Designing a nanobody against a hemerythrin domain protein

The nanobody covers a helical surface on a hemerythrin HHE cation binding domain-containing protein from Moraxellaceae. On this surface, aromatic side chains lie among acidic residues and polar amides. All structures and effects on binding described here come from prediction, and none has been measured.

Target sequence: MNLIEALNQSHKNIRSLGEKLANCADTEQQLALFAELWQQFFLHEHAEEQIAFQLMVKKDISNQQFTDKTLQYAVDEHHYFEQFVENIALMPPNRPECYKLMQELVLQLDSHMKHEEAYIFPRLTEQLNDEQNERLTAQYLHALKLK

Starting nanobody sequence: EVQLVESGGGLVQPGGSLRLSCAASGRTSSLYHMAWFRQAPGQEREFVAGIRLSVGVTLYADSVRGRFTNSRDNSKNTLYLQMNSLRAEDTAVYYCAATSVDYPWIYRYPEGYDYWGQGTLVTVSS

Computed backbone of the complex, before any changes:
Amino acid sequence: MNLIEALNQSHKNIRSLGEKLANCADTEQQLALFAELWQQFFLHEHAEEQIAFQLMVKKDISNQQFTDKTLQYAVDEHHYFEQFVENIALMPPNRPECYKLMQELVLQLDSHMKHEEAYIFPRLTEQLNDEQNERLTAQYLHALKLK
Amino acid sequence: EVQLVESGGGLVQPGGSLRLSCAASGRTSSLYHMAWFRQAPGQEREFVAGIRLSVGVTLYADSVRGRFTNSRDNSKNTLYLQMNSLRAEDTAVYYCAATSVDYPWIYRYPEGYDYWGQGTLVTVSS
Repeated sequence: MNLIEALNQSHKNIRSLGEKLANCADTEQQLALFAELWQQFFLHEHAEEQIAFQLMVKKDISNQQFTDKTLQYAVDEHHYFEQFVENIALMPPNRPECYKLMQELVLQLDSHMKHEEAYIFPRLTEQLNDEQNERLTAQYLHALKLK
Repeated sequence: EVQLVESGGGLVQPGGSLRLSCAASGRTSSLYHMAWFRQAPGQEREFVAGIRLSVGVTLYADSVRGRFTNSRDNSKNTLYLQMNSLRAEDTAVYYCAATSVDYPWIYRYPEGYDYWGQGTLVTVSS
């Protein structure tokens, strides 16, 4: 498994949790699914910033464009999601408005992941030799297991 | 097609409070986001606070978190910015902005917004 495959697998796992949440009527199960989904995305976004985005800054074929705009937009969107989740945490968990916010976040996370798949992941592939790819993949997967 | 009018600016002492209003009219049902930006003399416009209209989720710049509160009337025609614990560095012209395009990742950038008000001046001075 290489780094791009690992990143895509994380996106696939997060989408699968989103589908389960969308098809779940039980409030306690909705909360549990949402908590797991957010934990996986949060670990993914931090590992992505620390491991994948650092590679693009450090060895940037396009130079300052990735540093100035593409990476900054992704980081800002990660901060946006964190604040979105803070809004969910302030709501009473037992009512339709809370679930509506969870579903809205899931849709926005999917849009975010599609943007990364289209504009960020292809450029990571161009940056890596086999040894770098193996090492960074291992670091990324290790980071996903941290709690 | 959408018009935004800000009000509520004025002179206030440090530590004081102000409440800004942004009245929106026209095709407001097409809007995805509204935001407050501010501009001090000689500076670029900076993001202050935003709201995703479909669900009422609020967002803040780090410099104002805990001091400013973004909110919306039940009518959904007016956006408010409650500004507490004001500081001299909060002195700026405050602009209301809105967009009919769903680009949540660009929420803090002026280029993400299609409609702008004319601004309201807030002065925080001792």

Residues are numbered sequentially along each chain, without an antibody numbering scheme. In the starting model, the binder's CDR2 meets the target's Tyr80, Gln83, Phe84, Asn87, Leu101 and Glu104, while its CDR3 covers Tyr73, Asp76, Glu77 and Tyr80. From the binder's framework, Tyr60 makes a backbone hydrogen bond to the target's Gln83, and Arg65 forms a salt bridge with Glu86. Every mutation is in the binder, and each trial is built on and compared with the best design so far.

Trial 1. Leu59Phe leaves predicted binding about the same. In CDR2, leucine and phenylalanine both rest against the target's Tyr80 and Gln83. The larger ring finds no new partner, which may explain the lack of gain, and Leu59 stays.

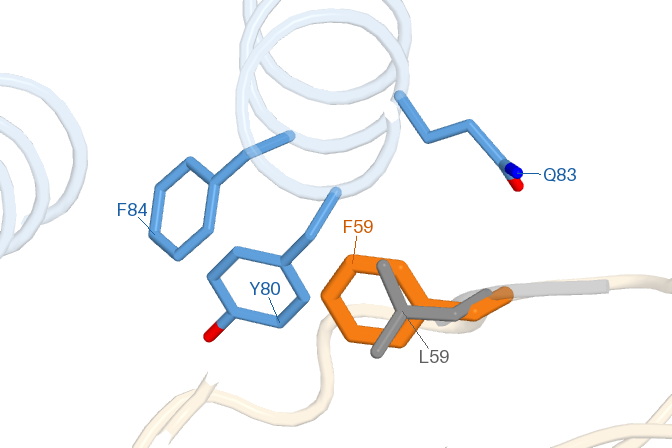
Leu59Phe beside the target's Tyr80, Gln83 and Phe84, with the old side chain in gray, the new one in orange and target residues in blue. Only one of the repeated predictions is pictured each time, with dashes for its possible hydrogen bonds; the description keeps to bonds found in a majority of the models.

Trial 2. Arg52Asn is predicted to boost binding. This CDR2 position gives up a salt bridge with the target's Glu104 and gains a hydrogen bond to Tyr80. An exposed salt bridge often yields little, since both charges are already well hydrated, so a short, neutral amide may be the better fit. Asn52 is carried forward.

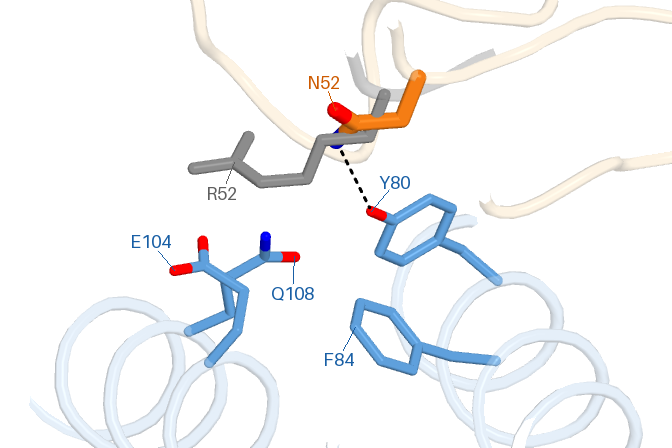
Arg52Asn with the target's Tyr80, Phe84, Glu104 and Gln108.

Trial 3. With Val57Ile, the nanobody is predicted to bind more tightly. Valine in CDR2 touches the target's Phe84 and Asn87, and isoleucine keeps both while also reaching Tyr80. Its extra carbon plausibly fills space beside the aromatic rings. Ile57 is retained.

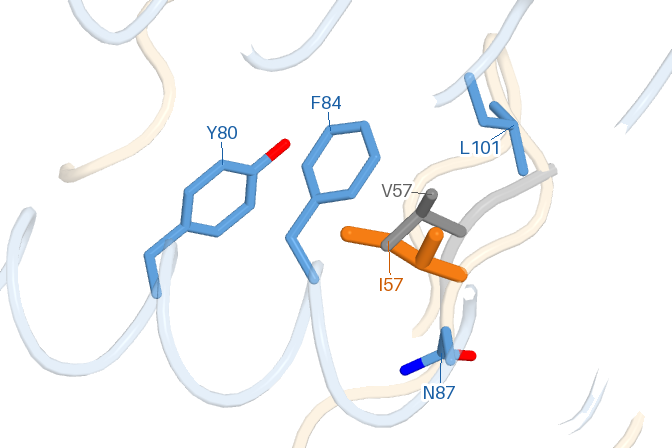
Val57Ile among the target's Tyr80, Phe84, Asn87 and Leu101.

Trial 4. Tyr103Arg is inferior by the score. Neither side chain at this CDR3 position touches the target consistently, so the contacts do not explain the decline. Tyr103 remains in the best design so far.

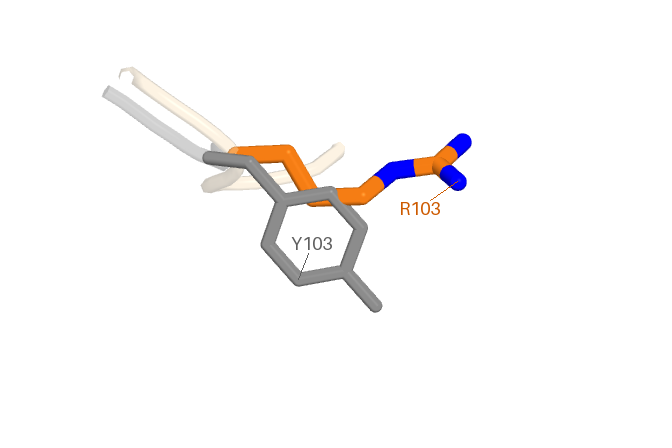
Tyr103Arg, with no target residue close enough to be drawn.

Trial 5. Ser100Thr makes no appreciable difference to the score. Serine and threonine offer similar hydroxyl chemistry, and neither has a steady target partner from this part of CDR3. Ser100 is kept.

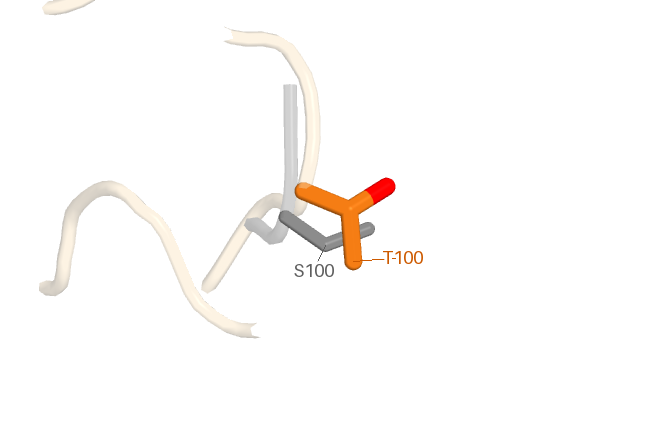
Ser100Thr, with no target residue near enough to show.

Trial 6. His33Trp + Tyr103Arg + Trp105Tyr is superior by the score. In CDR1, His33 has no lasting target contact, whereas the larger tryptophan reaches the target's Tyr80. In CDR3, Tyr105 takes over the contacts of Trp105 with the target's Tyr73 and Glu77, and Arg103 still has no steady partner. The new aromatic contact is a plausible source of the gain, but no mutation can be credited individually. All three are carried forward, including Arg103, which is unfavorable on its own in trial 4.

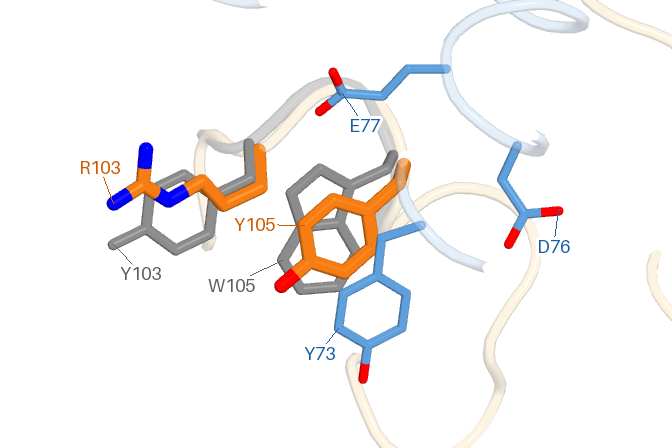
Trp105Tyr and Tyr103Arg, with the target's Tyr73, Asp76 and Glu77.

Trial 7. Ile57Asn + Tyr105Asn + Tyr109Trp is predicted to diminish binding greatly. The model cannot place the binder reliably, so the new contacts are unknown. Asparagines replace side chains that cover the target's Tyr80 and Phe84 at one end of the site and Tyr73 at the other. Tryptophan also lacks the hydroxyl of the binder's Tyr109, a residue that hydrogen-bonds to the target's Asp76. Any of these changes could contribute, and none is kept.

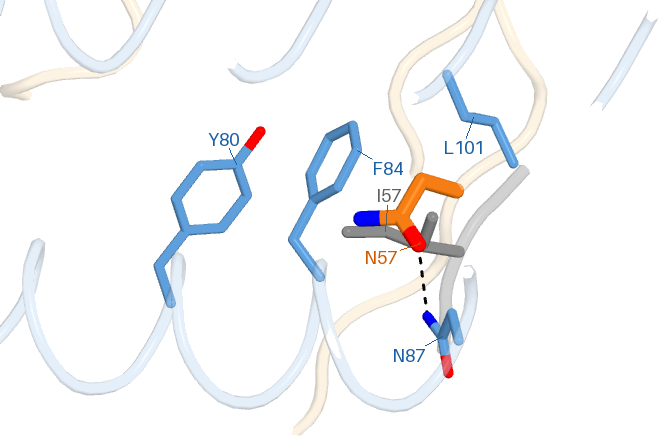
Ile57Asn with the target's Tyr80, Phe84, Asn87 and Leu101.

Trial 8. The variant Ile57Arg + Leu59Ile + Tyr109Asp is predicted to bind far more weakly. The binder adopts a different pose. Arg57 still touches the target's Tyr80 but leaves Phe84 and Asn87, forming a salt bridge with Glu77 and a hydrogen bond to Gln108. Ile59 lies against the target's Asp76 instead of Tyr80 and Gln83, while Asp109 abandons Tyr73 and Asp76 to pair with Lys69. The new charge pairs apparently cannot replace the original packing, and the set is discarded.

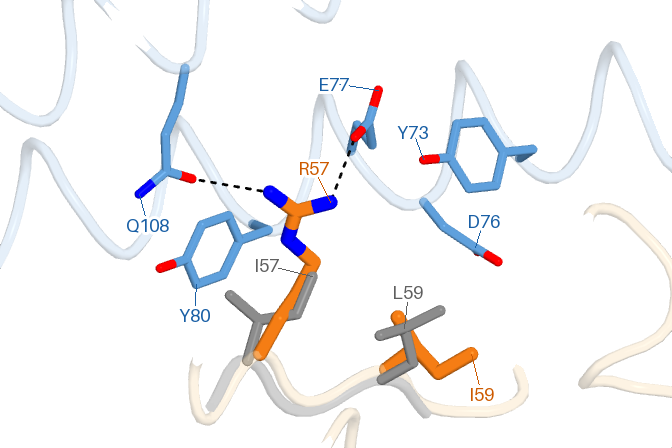
Ile57Arg and Leu59Ile, with the old binder laid onto the new pose, near the target's Tyr73, Asp76, Glu77, Tyr80 and Gln108.

Trial 9. Asn52Arg + Val55Arg is far inferior by the score. Arg52 trades the hydrogen bond to the target's Tyr80 for its former salt bridge with Glu104. Nearby in CDR2, Val55 touches the target's Phe84 and Glu104; arginine leaves Phe84, lies along Lys100 and Leu101, and pairs with Glu97 and Glu104. The binder's Ile57 also shifts from the target's Tyr80 to Leu101. As in trial 2, engaging Tyr80 seems worth more than pairing charges. Neither mutation is adopted.

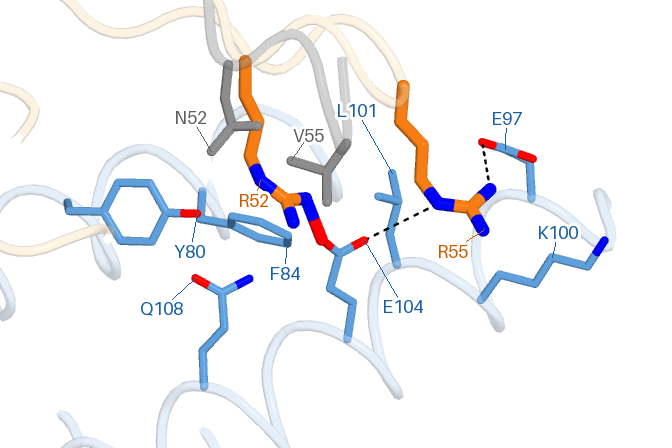
Asn52Arg and Val55Arg with the target's Tyr80, Phe84, Glu97, Lys100, Leu101 and Glu104.

Trial 10. Ile106Leu is predicted to diminish binding. Isoleucine at this CDR3 position has no steady target contact, and leucine gains one with the target's Tyr73. However, the binder's Pro104 loses the contact it has by now made with the target's Glu77. The altered branching may displace the loop, costing more than the new contact supplies. Ile106 stays.

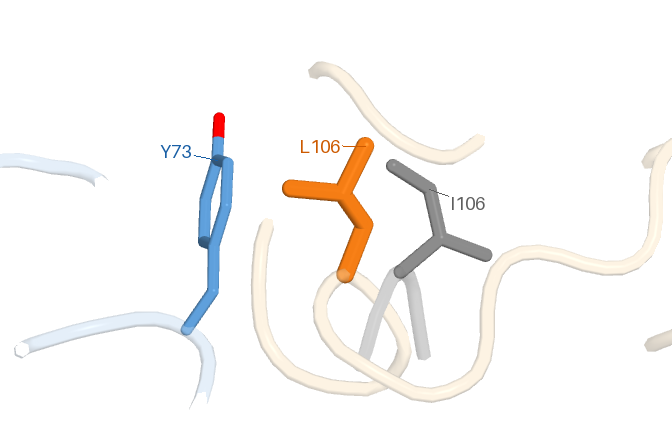
Ile106Leu next to the target's Tyr73.

Trial 11. For Pro104Leu + Tyr107Arg + Tyr109Phe, the prediction is much weaker binding. No dependable placement emerges. Within CDR3, the set replaces the proline lying against the target's Glu77 and Tyr80, exchanges a ring beside Tyr80 for a charge, and removes the hydroxyl available to Asp76. Their effects cannot be separated, and all three are dropped.

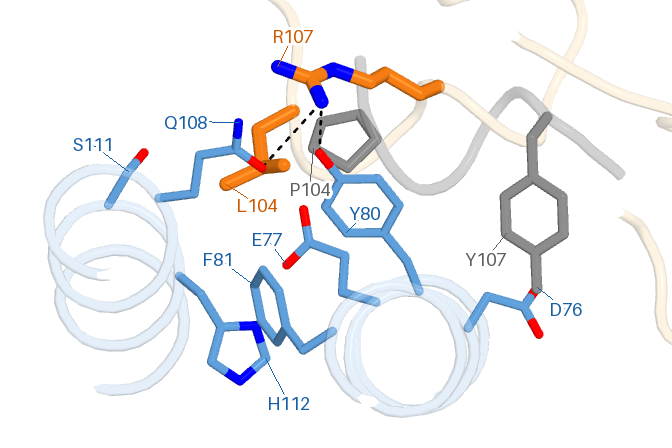
Pro104Leu and Tyr107Arg near the target's Asp76, Glu77, Tyr80, Phe81 and Gln108.

Trial 12. Ile57Trp + Thr58Val is predicted to diminish binding sharply. The binder's position becomes uncertain. Tryptophan may be too bulky for the space isoleucine occupies among the target's Tyr80, Phe84 and Asn87. Thr58 hydrogen-bonds to that same Asn87 through both backbone and side chain, and valine, though similar in shape, has no hydroxyl. Either change could be responsible, and the best design so far stands.

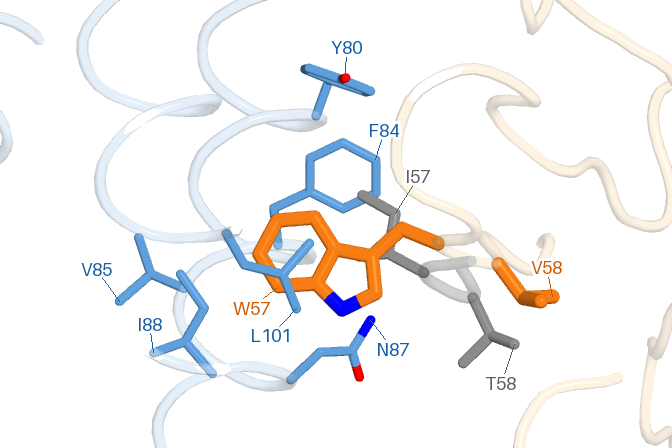
Ile57Trp and Thr58Val with the target's Tyr80, Phe84, Val85, Asn87, Ile88 and Leu101.

Trial 13. Tyr107Leu is far inferior by the score. Tyrosine lies against the target's Tyr80, and with leucine the model finds no convincing binding arrangement. Because this is a single mutation, it shows that hydrophobicity alone is insufficient here. The flat ring or its hydroxyl probably supports the interface or the shape of CDR3, and Tyr107 is retained.

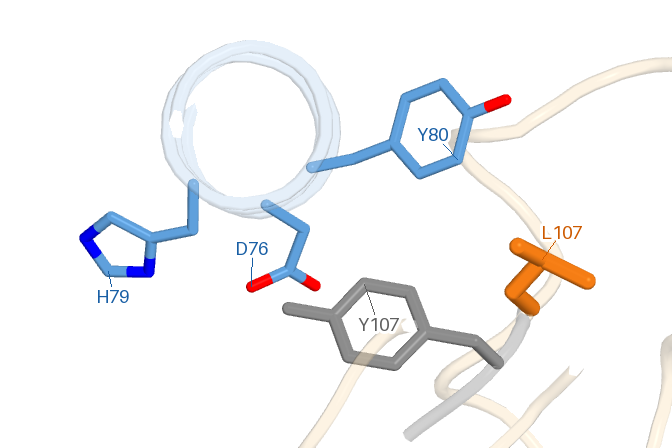
Tyr107Leu beside the target's Asp76, His79 and Tyr80.

Trial 14. Val101Asp + Pro104Ile is predicted to boost binding. Position 101 in CDR3 has no steady target contact before or after. Ile104 keeps proline's contacts with the target's Glu77 and Tyr80 and extends to Phe81 and Gln108, while the binder's Tyr105 gains a backbone hydrogen bond to Glu77. Fuller packing and an adjusted backbone are likely explanations, although Asp101 may contribute indirectly. Both mutations are carried forward.

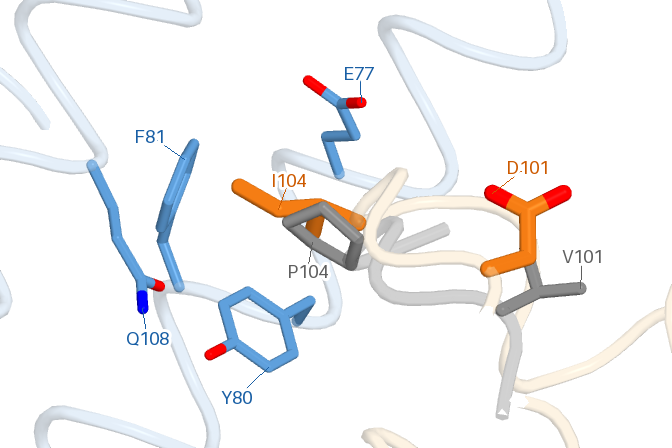
Pro104Ile and Val101Asp, with the target's Glu77, Tyr80, Phe81 and Gln108.

Trial 15. Ile57Val leaves the score essentially unchanged. Valine keeps the target's Phe84 and Asn87 but loses Tyr80, while the binder's Tyr107 gains contact with the target's Asp76. The advantage of isoleucine in trial 3 thus seems to depend on the rest of the interface. Ile57 remains.

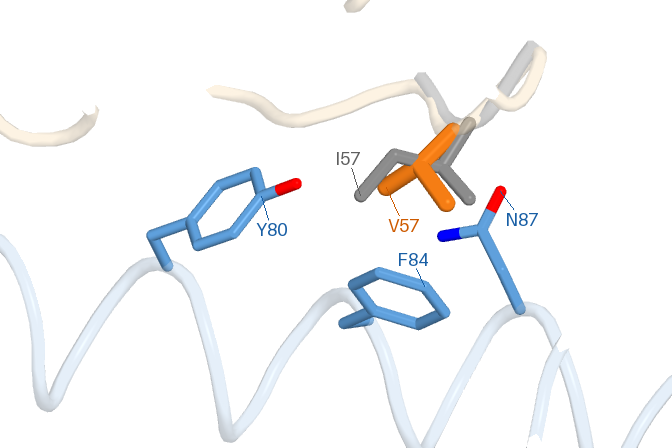
Ile57Val with the target's Tyr80, Phe84 and Asn87.

Trial 16. With Val55Lys + Leu59Asn + Ile104Met, the nanobody is predicted to bind much more weakly. Lys55 keeps valine's partners and adds a salt bridge to the target's Glu104, and Met104 touches the same residues as isoleucine. Asn59 retains the target's Gln83 but loses Tyr80. The binder's Asn52 and Ile57 also lose Tyr80, and its Tyr105 loses the backbone hydrogen bond to Glu77. This loosening around Tyr80 may explain the decline, though no single mutation can be blamed. The set is not kept.

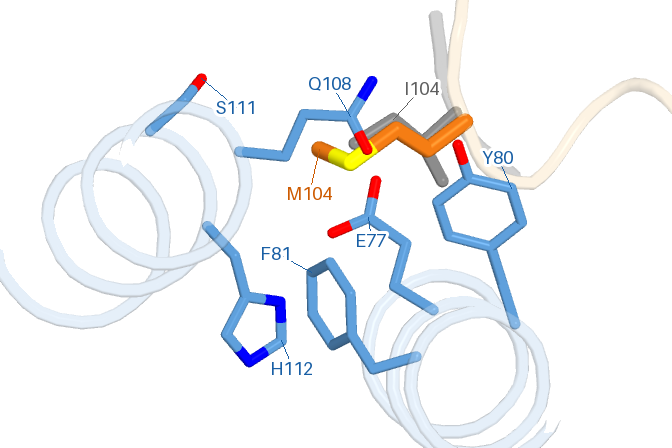
Ile104Met with the target's Glu77, Tyr80, Phe81, Gln108, Ser111 and His112.

The best design overall comes from trial 14 and carries His33Trp + Arg52Asn + Val57Ile + Val101Asp + Tyr103Arg + Pro104Ile + Trp105Tyr. It is predicted to bind far more tightly than the starting nanobody, with a confidently modelled interface.

Final nanobody sequence: EVQLVESGGGLVQPGGSLRLSCAASGRTSSLYWMAWFRQAPGQEREFVAGINLSVGITLYADSVRGRFTNSRDNSKNTLYLQMNSLRAEDTAVYYCAATSDDRIYIYRYPEGYDYWGQGTLVTVSS

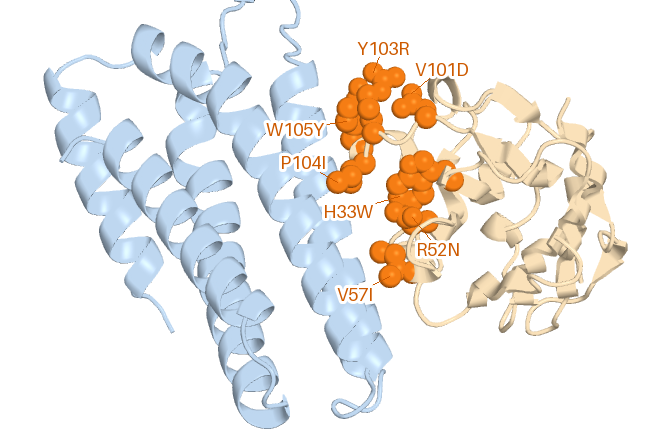
The final complex, with the target in pale blue, the binder in pale orange and side chains that differ from the start as orange spheres.

The predictions favor a binder that surrounds the target's Tyr80 from all three CDRs. In the binder, this means tyrosine at 107, asparagine at 52, isoleucine or valine at 57, and leucine or phenylalanine at 59. Trp33 and Ile104 complete the cluster, although each is favored only as part of a combination. To one side, the binder's Val55 covers the target's Phe84, while Thr58, Tyr60 and Arg65 make polar contacts with Asn87, Gln83 and Glu86, respectively. To the other, the binder's Tyr105 and Tyr109 cover the target's Tyr73 and hydrogen-bond to Glu77 and Asp76, respectively, and Arg108 pairs with Asp76.

The predictions disfavor arginine at binder position 52 and leucine at 106 or 107. They also disfavor combinations that put charged or polar residues at 55, 57 or 59, replace Tyr109, or enlarge 57 while removing the hydroxyl at 58. Although the target surface is acidic, close packing around its aromatic residues appears to serve a binder better than extra salt bridges.